# Side-chain swaps in a minibinder against an Agromyces monooxygenase

The binder covers a mostly helical surface of an antibiotic biosynthesis monooxygenase from Agromyces, where charged and polar side chains lie among alanines, a methionine and a valine. Every structure and binding effect described here is computed, not measured.

Target sequence: MSAPIVFISHFRVKDLAAYERMAPEAVRRLQAEKPQTAAFLHYLDREESRLTIIHLFADADALDRHLEGAETRGEQAGQVMEREAWEIYGPASDQAQTTMRRQAESAGVPLTAHAEYIAGFVRLA

Starting binder, 80 residues: SSAFREEDFSEEQREYIRERAREYKEERGLSKSDFLVFLFFLSLALTDLVEELGGGEIRDEELDRALREAWRRVEEDRRR

Modelled complex:
Amino acid sequence: MSAPIVFISHFRVKDLAAYERMAPEAVRRLQAEKPQTAAFLHYLDREESRLTIIHLFADADALDRHLEGAETRGEQAGQVMEREAWEIYGPASDQAQTTMRRQAESAGVPLTAHAEYIAGFVRLA
Amino acid sequence: SSAFREEDFSEEQREYIRERAREYKEERGLSKSDFLVFLFFLSLALTDLVEELGGGEIRDEELDRALREAWRRVEEDRRR
């Protein structure tokens, strides 16, 4: 059984109105284009203008597929929000770890990483 | 900053896109938020265009089509 991977992105939203109009289509497109991304959940704190996006992957390959095209998606998002922090849990591939660490350094945001999965389960209805 | 993959387009094409997008903003009096939504839809249309052509040559006609599609989507969004 593969260890699942959780990736969490935290943002400050610069333009709430634009974000709210863009998000449904961004989610719809990702859902269609990334069939191995098991979850892509947007949670908005309007009072703090902060967004948290939670990703779930069944394994490292699913995360690798998700990261294809991530630079472009990051540039699109950068028009309406700025990155604040990243968290990753589980055994990402060496390539994914290198890519994410480099991008976090370039963006000047902290990356919290916990690679060792001990136990758990996912159940939705 | 750029809302699309710059390596998919020449410097001339990128400038064409920027100039045409500015014209859409000015001619239609788009607010900051409307323009950001327009640029988002434009980035999606351009991404689709690059995939559709599969490495083929991109001409101004195709770029204009992407701009028109982005605007059509802004119009739909504004009516909601």

The binder's second helix, from Ser33 to Asp48, makes most of the starting contacts, with additions from its third helix and N-terminal loop. Each step swaps binder residues in the best design so far and is compared with that design. Only improvements are carried forward.

## Arg5Lys/Phe40Leu/Leu44Lys

This variant shows greatly reduced predicted binding, with no reliable placement on the target. Originally, Arg5 rests on target Thr72, Phe40 on target Met22, Glu25 and Ala26, and Leu44 on target Glu25 and Arg29. Leucine may cover less than the ring does, and Lys44 may repel Arg29.

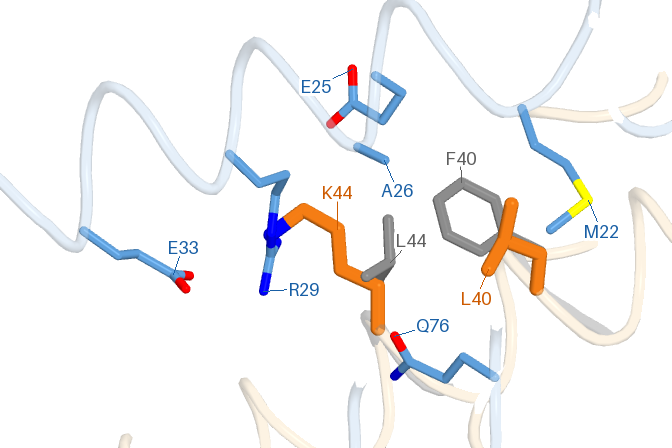
Phe40Leu/Leu44Lys overlaid on the earlier pose near target Met22, Glu25, Ala26 and Arg29, with old side chains gray, new ones orange and target residues blue. Only one of the repeated predictions is pictured each time, with dashes for its possible hydrogen bonds; the text counts only contacts that most of the models share.

## Phe40Tyr/Leu44Asn/Arg78Gln

This change is predicted to help binding and is kept. Tyr40 retains the ring's packing, reaches target Gln76 and hydrogen-bonds to the backbone of target Ala26. Asn44 leaves target Glu25, stays against Arg29 and hydrogen-bonds to Gln76. Position 78 only grazes target Arg21 either way. The new hydrogen bonds plausibly explain the gain, though no swap is tested alone.

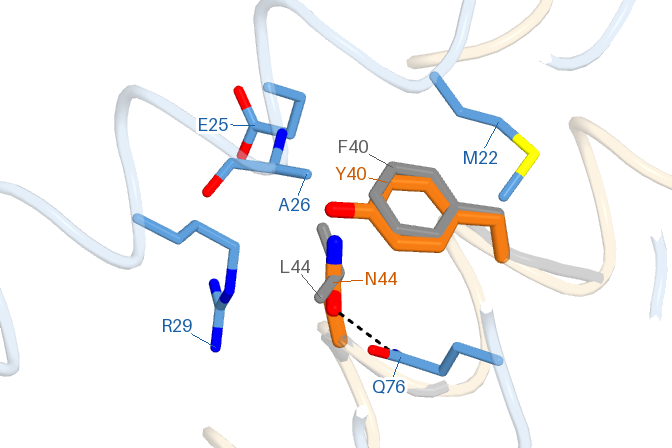
Phe40Tyr/Leu44Asn with target Met22, Glu25, Ala26, Arg29 and Gln76.

## Tyr24Phe/Ser43Asn/Asp77Tyr

Modelled binding deteriorates here. Asn43 loses serine's hydrogen bond to target Gln76, and Tyr77 packs against target Arg21 but cannot form aspartate's salt bridge. Position 24 stays off the interface. The binder's Asn44 also loses its bond to Gln76, and its Leu36 loses some packing, so the cost may be spread widely.

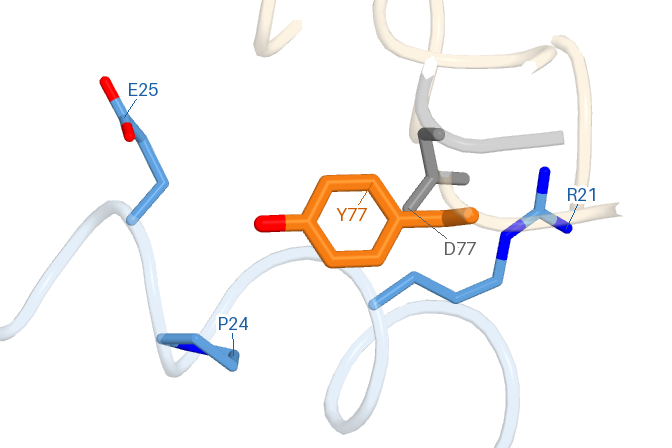
Asp77Tyr with target Arg21, Pro24 and Glu25.

## Phe4Asn/Tyr40Met

Phe4Asn/Tyr40Met is expected to impair binding. Asn4 gains packing and a backbone hydrogen bond at target Thr72, which phenylalanine only brushes. Met40 still touches target Met22 and Glu25 but loses Ala26 and Gln76, and other contacts rearrange. A flexible chain without a hydroxyl seems a poor substitute for tyrosine.

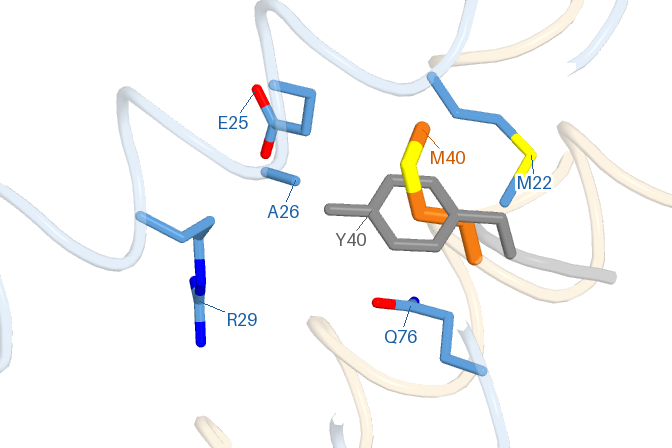
Tyr40Met with target Met22, Glu25, Ala26, Arg29 and Gln76.

## Leu36Ile/Asp48Tyr

This variant shows far weaker predicted binding, and its position is uncertain. Before the swaps, Leu36 sits against target Asp15, Ala18 and Val80, while Asp48 pairs with target Arg29. Tyrosine removes that charge, and isoleucine's branch near the backbone may fit less well.

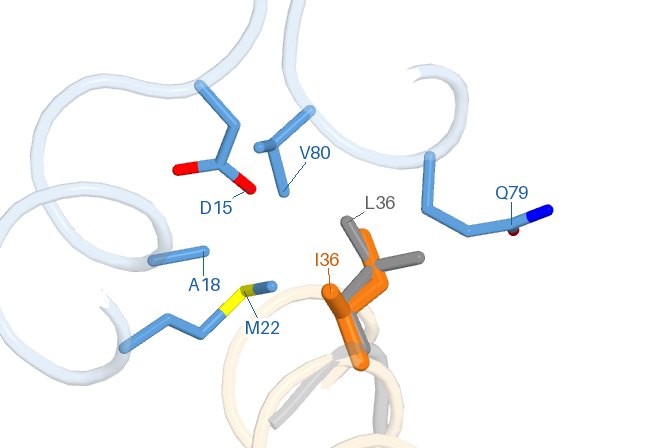
Leu36Ile with target Asp15, Ala18, Met22, Gln79 and Val80.

## Ser2Val/Tyr40Arg

This change badly hurts modelled binding, leaving no dependable complex. Ser2 only skims target Glu75, so suspicion falls on position 40, where a charged chain replaces the ring lying against target Met22 and Ala26.

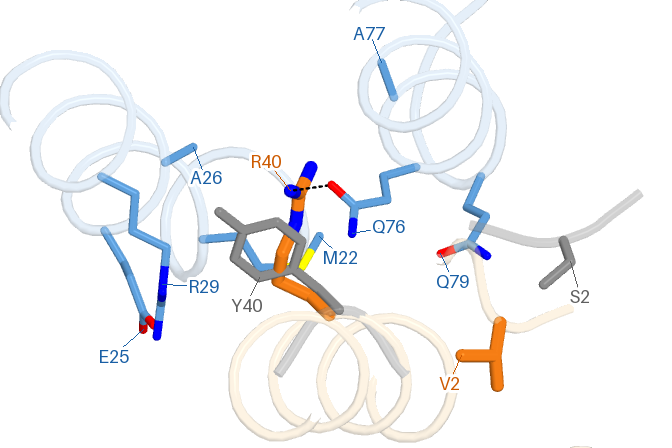
Ser2Val/Tyr40Arg with target Met22, Glu25, Ala26, Arg29, Gln76 and Gln79.

## Ala3Phe/Asn44Leu/Arg73Glu

Predicted binding holds about steady. Position 3 shifts its packing from target Gln76 to Gln79. Leu44 still meets target Arg29 but cannot hydrogen-bond to Gln76, which also loses the binder's Ser43 as a bonding partner and gains its Thr47. Glu73 gives up a salt bridge to target Glu25 but ends a likely repulsion from target Arg28. Gains and losses may cancel.

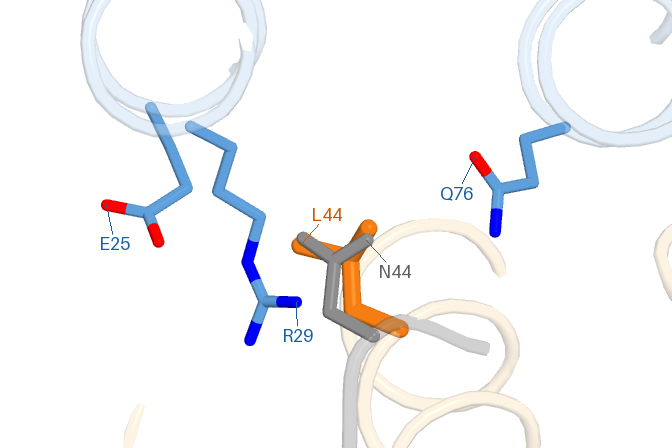
Asn44Leu with target Glu25, Arg29 and Gln76.

## Asp34Phe/Tyr40Ile

Asp34Phe/Tyr40Ile is expected to impair binding severely, and no convincing pose emerges. The swaps remove both the acid that pairs with target Arg21 and the tyrosine that bonds to target Ala26. Either loss could be responsible.

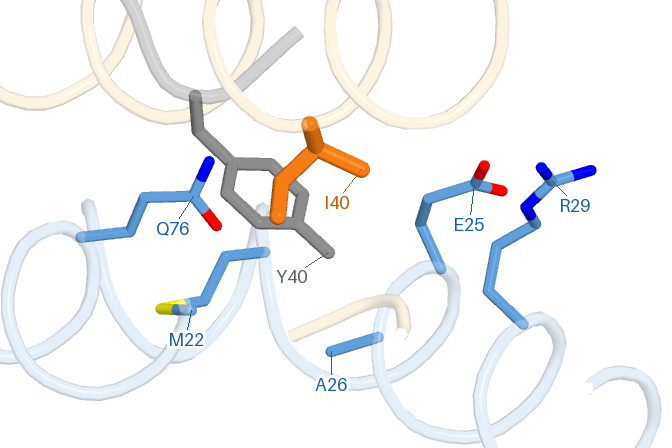
Tyr40Ile with target Met22, Glu25, Ala26, Arg29 and Gln76.

## Ala3Pro/Asp34His/Asn44Asp

This variant shows a steep fall in predicted binding and cannot be placed reliably. Histidine lacks the negative charge that Asp34 offers target Arg21. Asp44 brings an acid near target Glu25, and proline stiffens the loop where Ala3 meets target Gln76. Their effects cannot be separated.

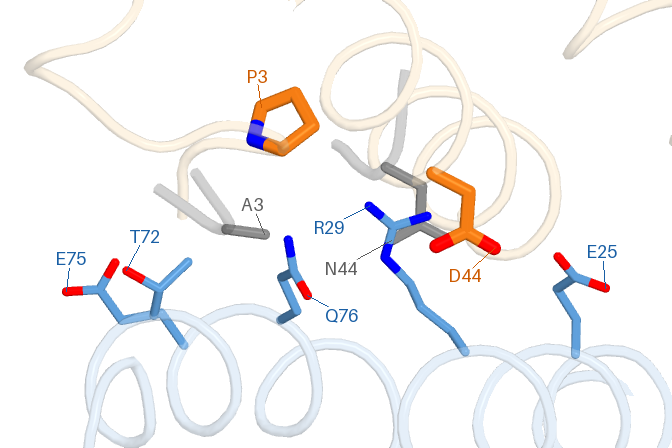
Ala3Pro/Asn44Asp with target Glu25, Arg29, Thr72, Glu75 and Gln76.

## Asp34Glu/Leu36Ala/Asp48Tyr

This change greatly hurts computed binding, with no trustworthy pose. Glu34 keeps the charge for target Arg21 but lengthens its reach. Ala36 is probably too short to span target Ala18 and Val80, and Tyr48 again removes a salt-bridge partner of target Arg29.

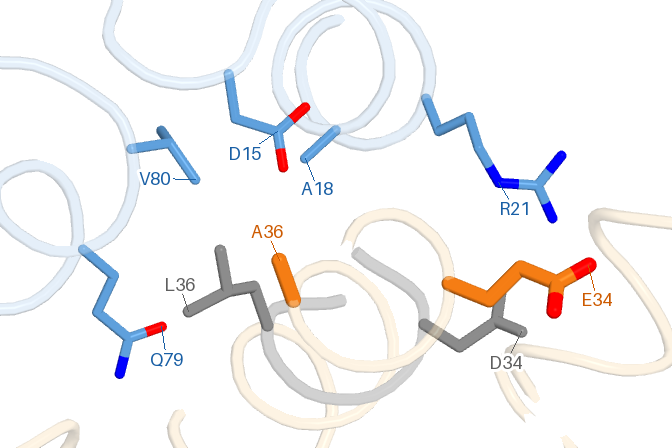
Asp34Glu/Leu36Ala with target Asp15, Ala18, Arg21, Gln79 and Val80.

## Leu36Ser/Tyr40His

Modelled binding deteriorates sharply, and the binder finds no clear seat. Both replacements are smaller and more polar, so they likely cover target Ala18, Val80 and Met22 poorly. Histidine is aromatic but lacks tyrosine's reach.

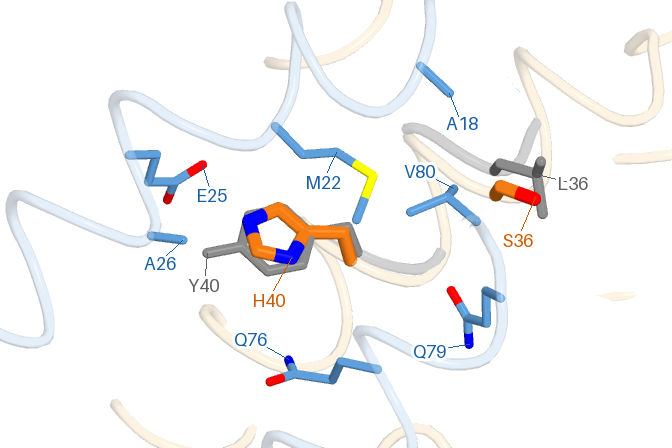
Leu36Ser/Tyr40His with target Ala18, Met22, Glu25, Ala26, Gln76 and Val80.

## Ala3Gly/Asn44Glu

Ala3Gly/Asn44Glu is expected to weaken binding considerably. Glu44 forms a salt bridge with target Arg29, but it also presses against the like-charged target Glu25 and loses the hydrogen bond to Gln76. Gly3 gives up alanine's packing on Gln76 and may loosen the loop. A new salt bridge need not outweigh such costs.

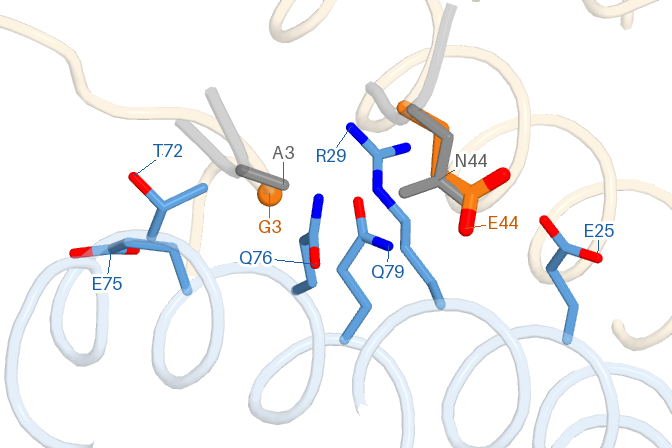
Ala3Gly/Asn44Glu with target Glu25, Arg29, Glu75, Gln76 and Gln79.

## Ala3Tyr/Arg80Gln

This variant shows essentially unchanged predicted binding. Tyr3 trades packing on target Gln76 for a glancing contact with Gln79, and Gln80 loses arginine's faint touch on target Glu20 and Arg21. Both ends of the binder appear peripheral.

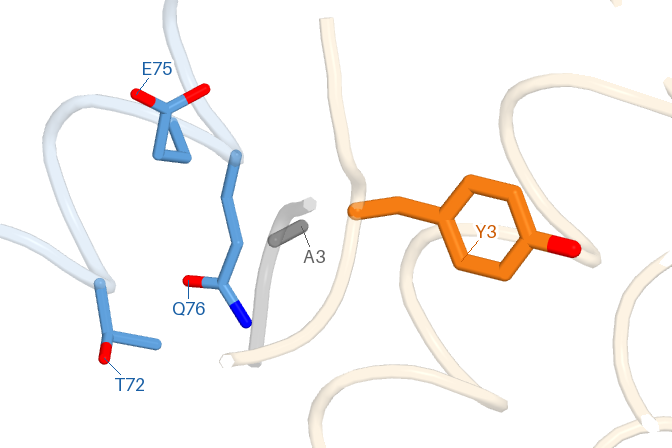
Ala3Tyr with target Thr72, Glu75 and Gln76.

## Ser33Asn/Glu51Arg

This change is predicted to help binding and is carried forward. Asn33 preserves serine's hydrogen bond to target Asp15. Glu51 has no lasting contact, whereas Arg51 forms a salt bridge with target Glu33, despite lying near target Arg29. That new pairing is a plausible source of the gain, though Asn33 may contribute.

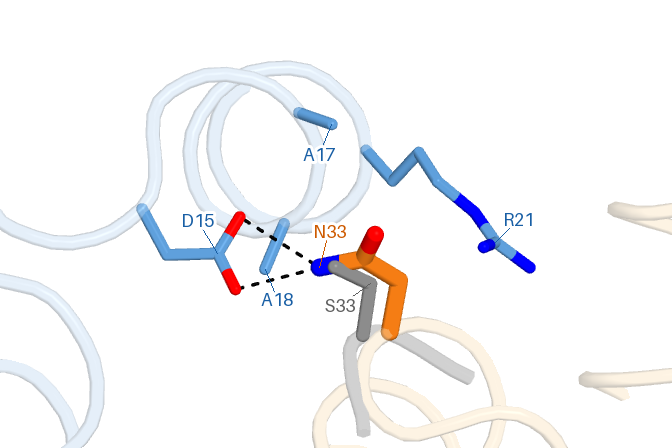
Ser33Asn with target Asp15, Ala17, Ala18 and Arg21.

## Ser2Leu/Arg22Glu

Computed binding improves, and both swaps are kept. Leu2 loses serine's slight touch on target Glu75, and binder position 22 makes no persistent contact before or after. The contacts do not explain this gain.

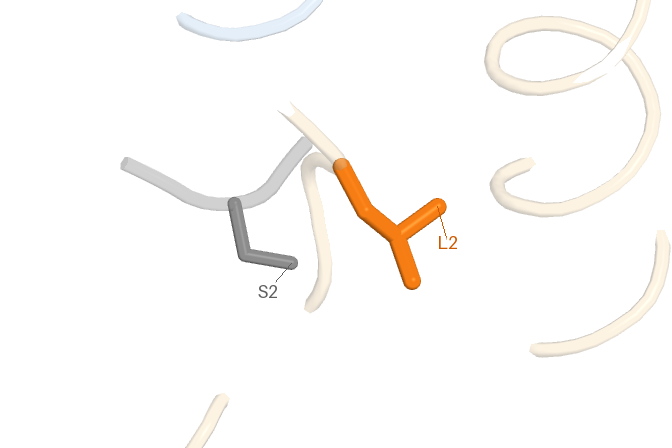
Ser2Leu, with no target residue close enough to draw.

## Lys25Glu/Leu53Lys

Lys25Glu/Leu53Lys probably makes little difference to predicted binding. Neither binder position engages the target before or after, which may be why both tolerate a change in charge.

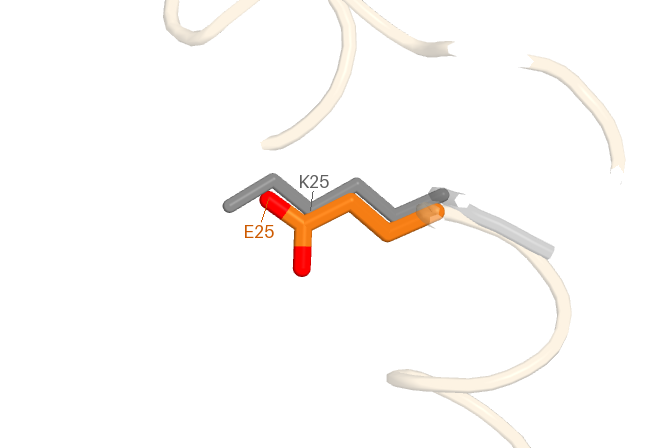
The binder's Lys25Glu, with no target residue close enough to draw.

## Phe41Val/Ser43Arg/Asp77Asn

This variant shows much poorer predicted binding and no credible pose. Valine shrinks the side chain resting on target Glu25, arginine may crowd target Gln76 where serine hydrogen-bonds, and asparagine removes a charge paired with target Arg21.

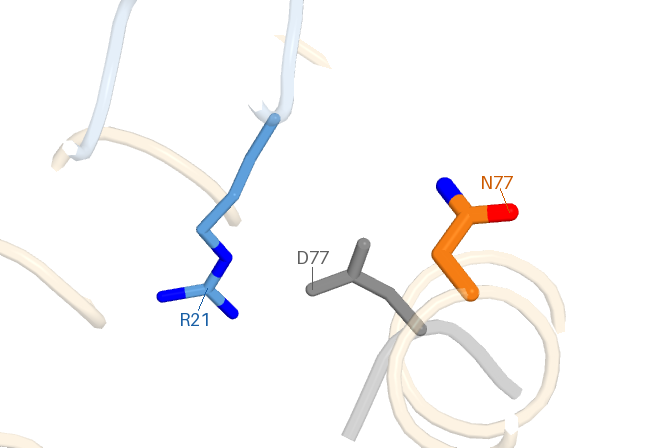
Asp77Asn overlaid on the earlier pose beside target Arg21.

## The final design

The best design overall carries Ser2Leu/Arg22Glu/Ser33Asn/Phe40Tyr/Leu44Asn/Glu51Arg/Arg78Gln. Its predicted binding is far better than the starting binder's, and its interface is modelled with confidence.

Final sequence: SLAFREEDFSEEQREYIRERAEEYKEERGLSKNDFLVFLYFLSNALTDLVRELGGGEIRDEELDRALREAWRRVEEDQRR

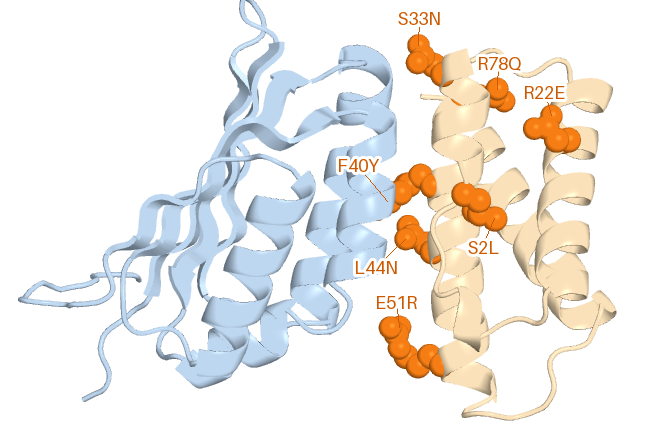
The final complex, with the target pale blue, the binder pale orange and side chains that differ from the start as orange spheres.

## What this target wants from a binder

The predictions favor a helix with a large aromatic at binder position 40, preferably tyrosine, covering target Met22, Glu25 and Ala26 and bonding to the Ala26 backbone. Beside it, they favor Phe41 on target Glu25 and compact, neutral Ser43 and Asn44 bonding to target Gln76, although leucine at 44 is tolerated in one combination.

Around this center, they favor complementary partners: binder Asp34 and Asp77 for target Arg21, Asp48 for target Arg29, Arg51 for target Glu33, and Lys32 and Asn33 for target Asp15. Binder Arg73 pairs with target Glu25 but appears replaceable.

The predictions argue against non-aromatic residues or histidine at binder position 40, charges at 44, larger side chains at 43, and removing the acids at 34, 48 and 77. They also favor keeping Leu36, although it is not among the final design's steady contacts. Because swaps are always tested together, these preferences remain inferences about individual positions.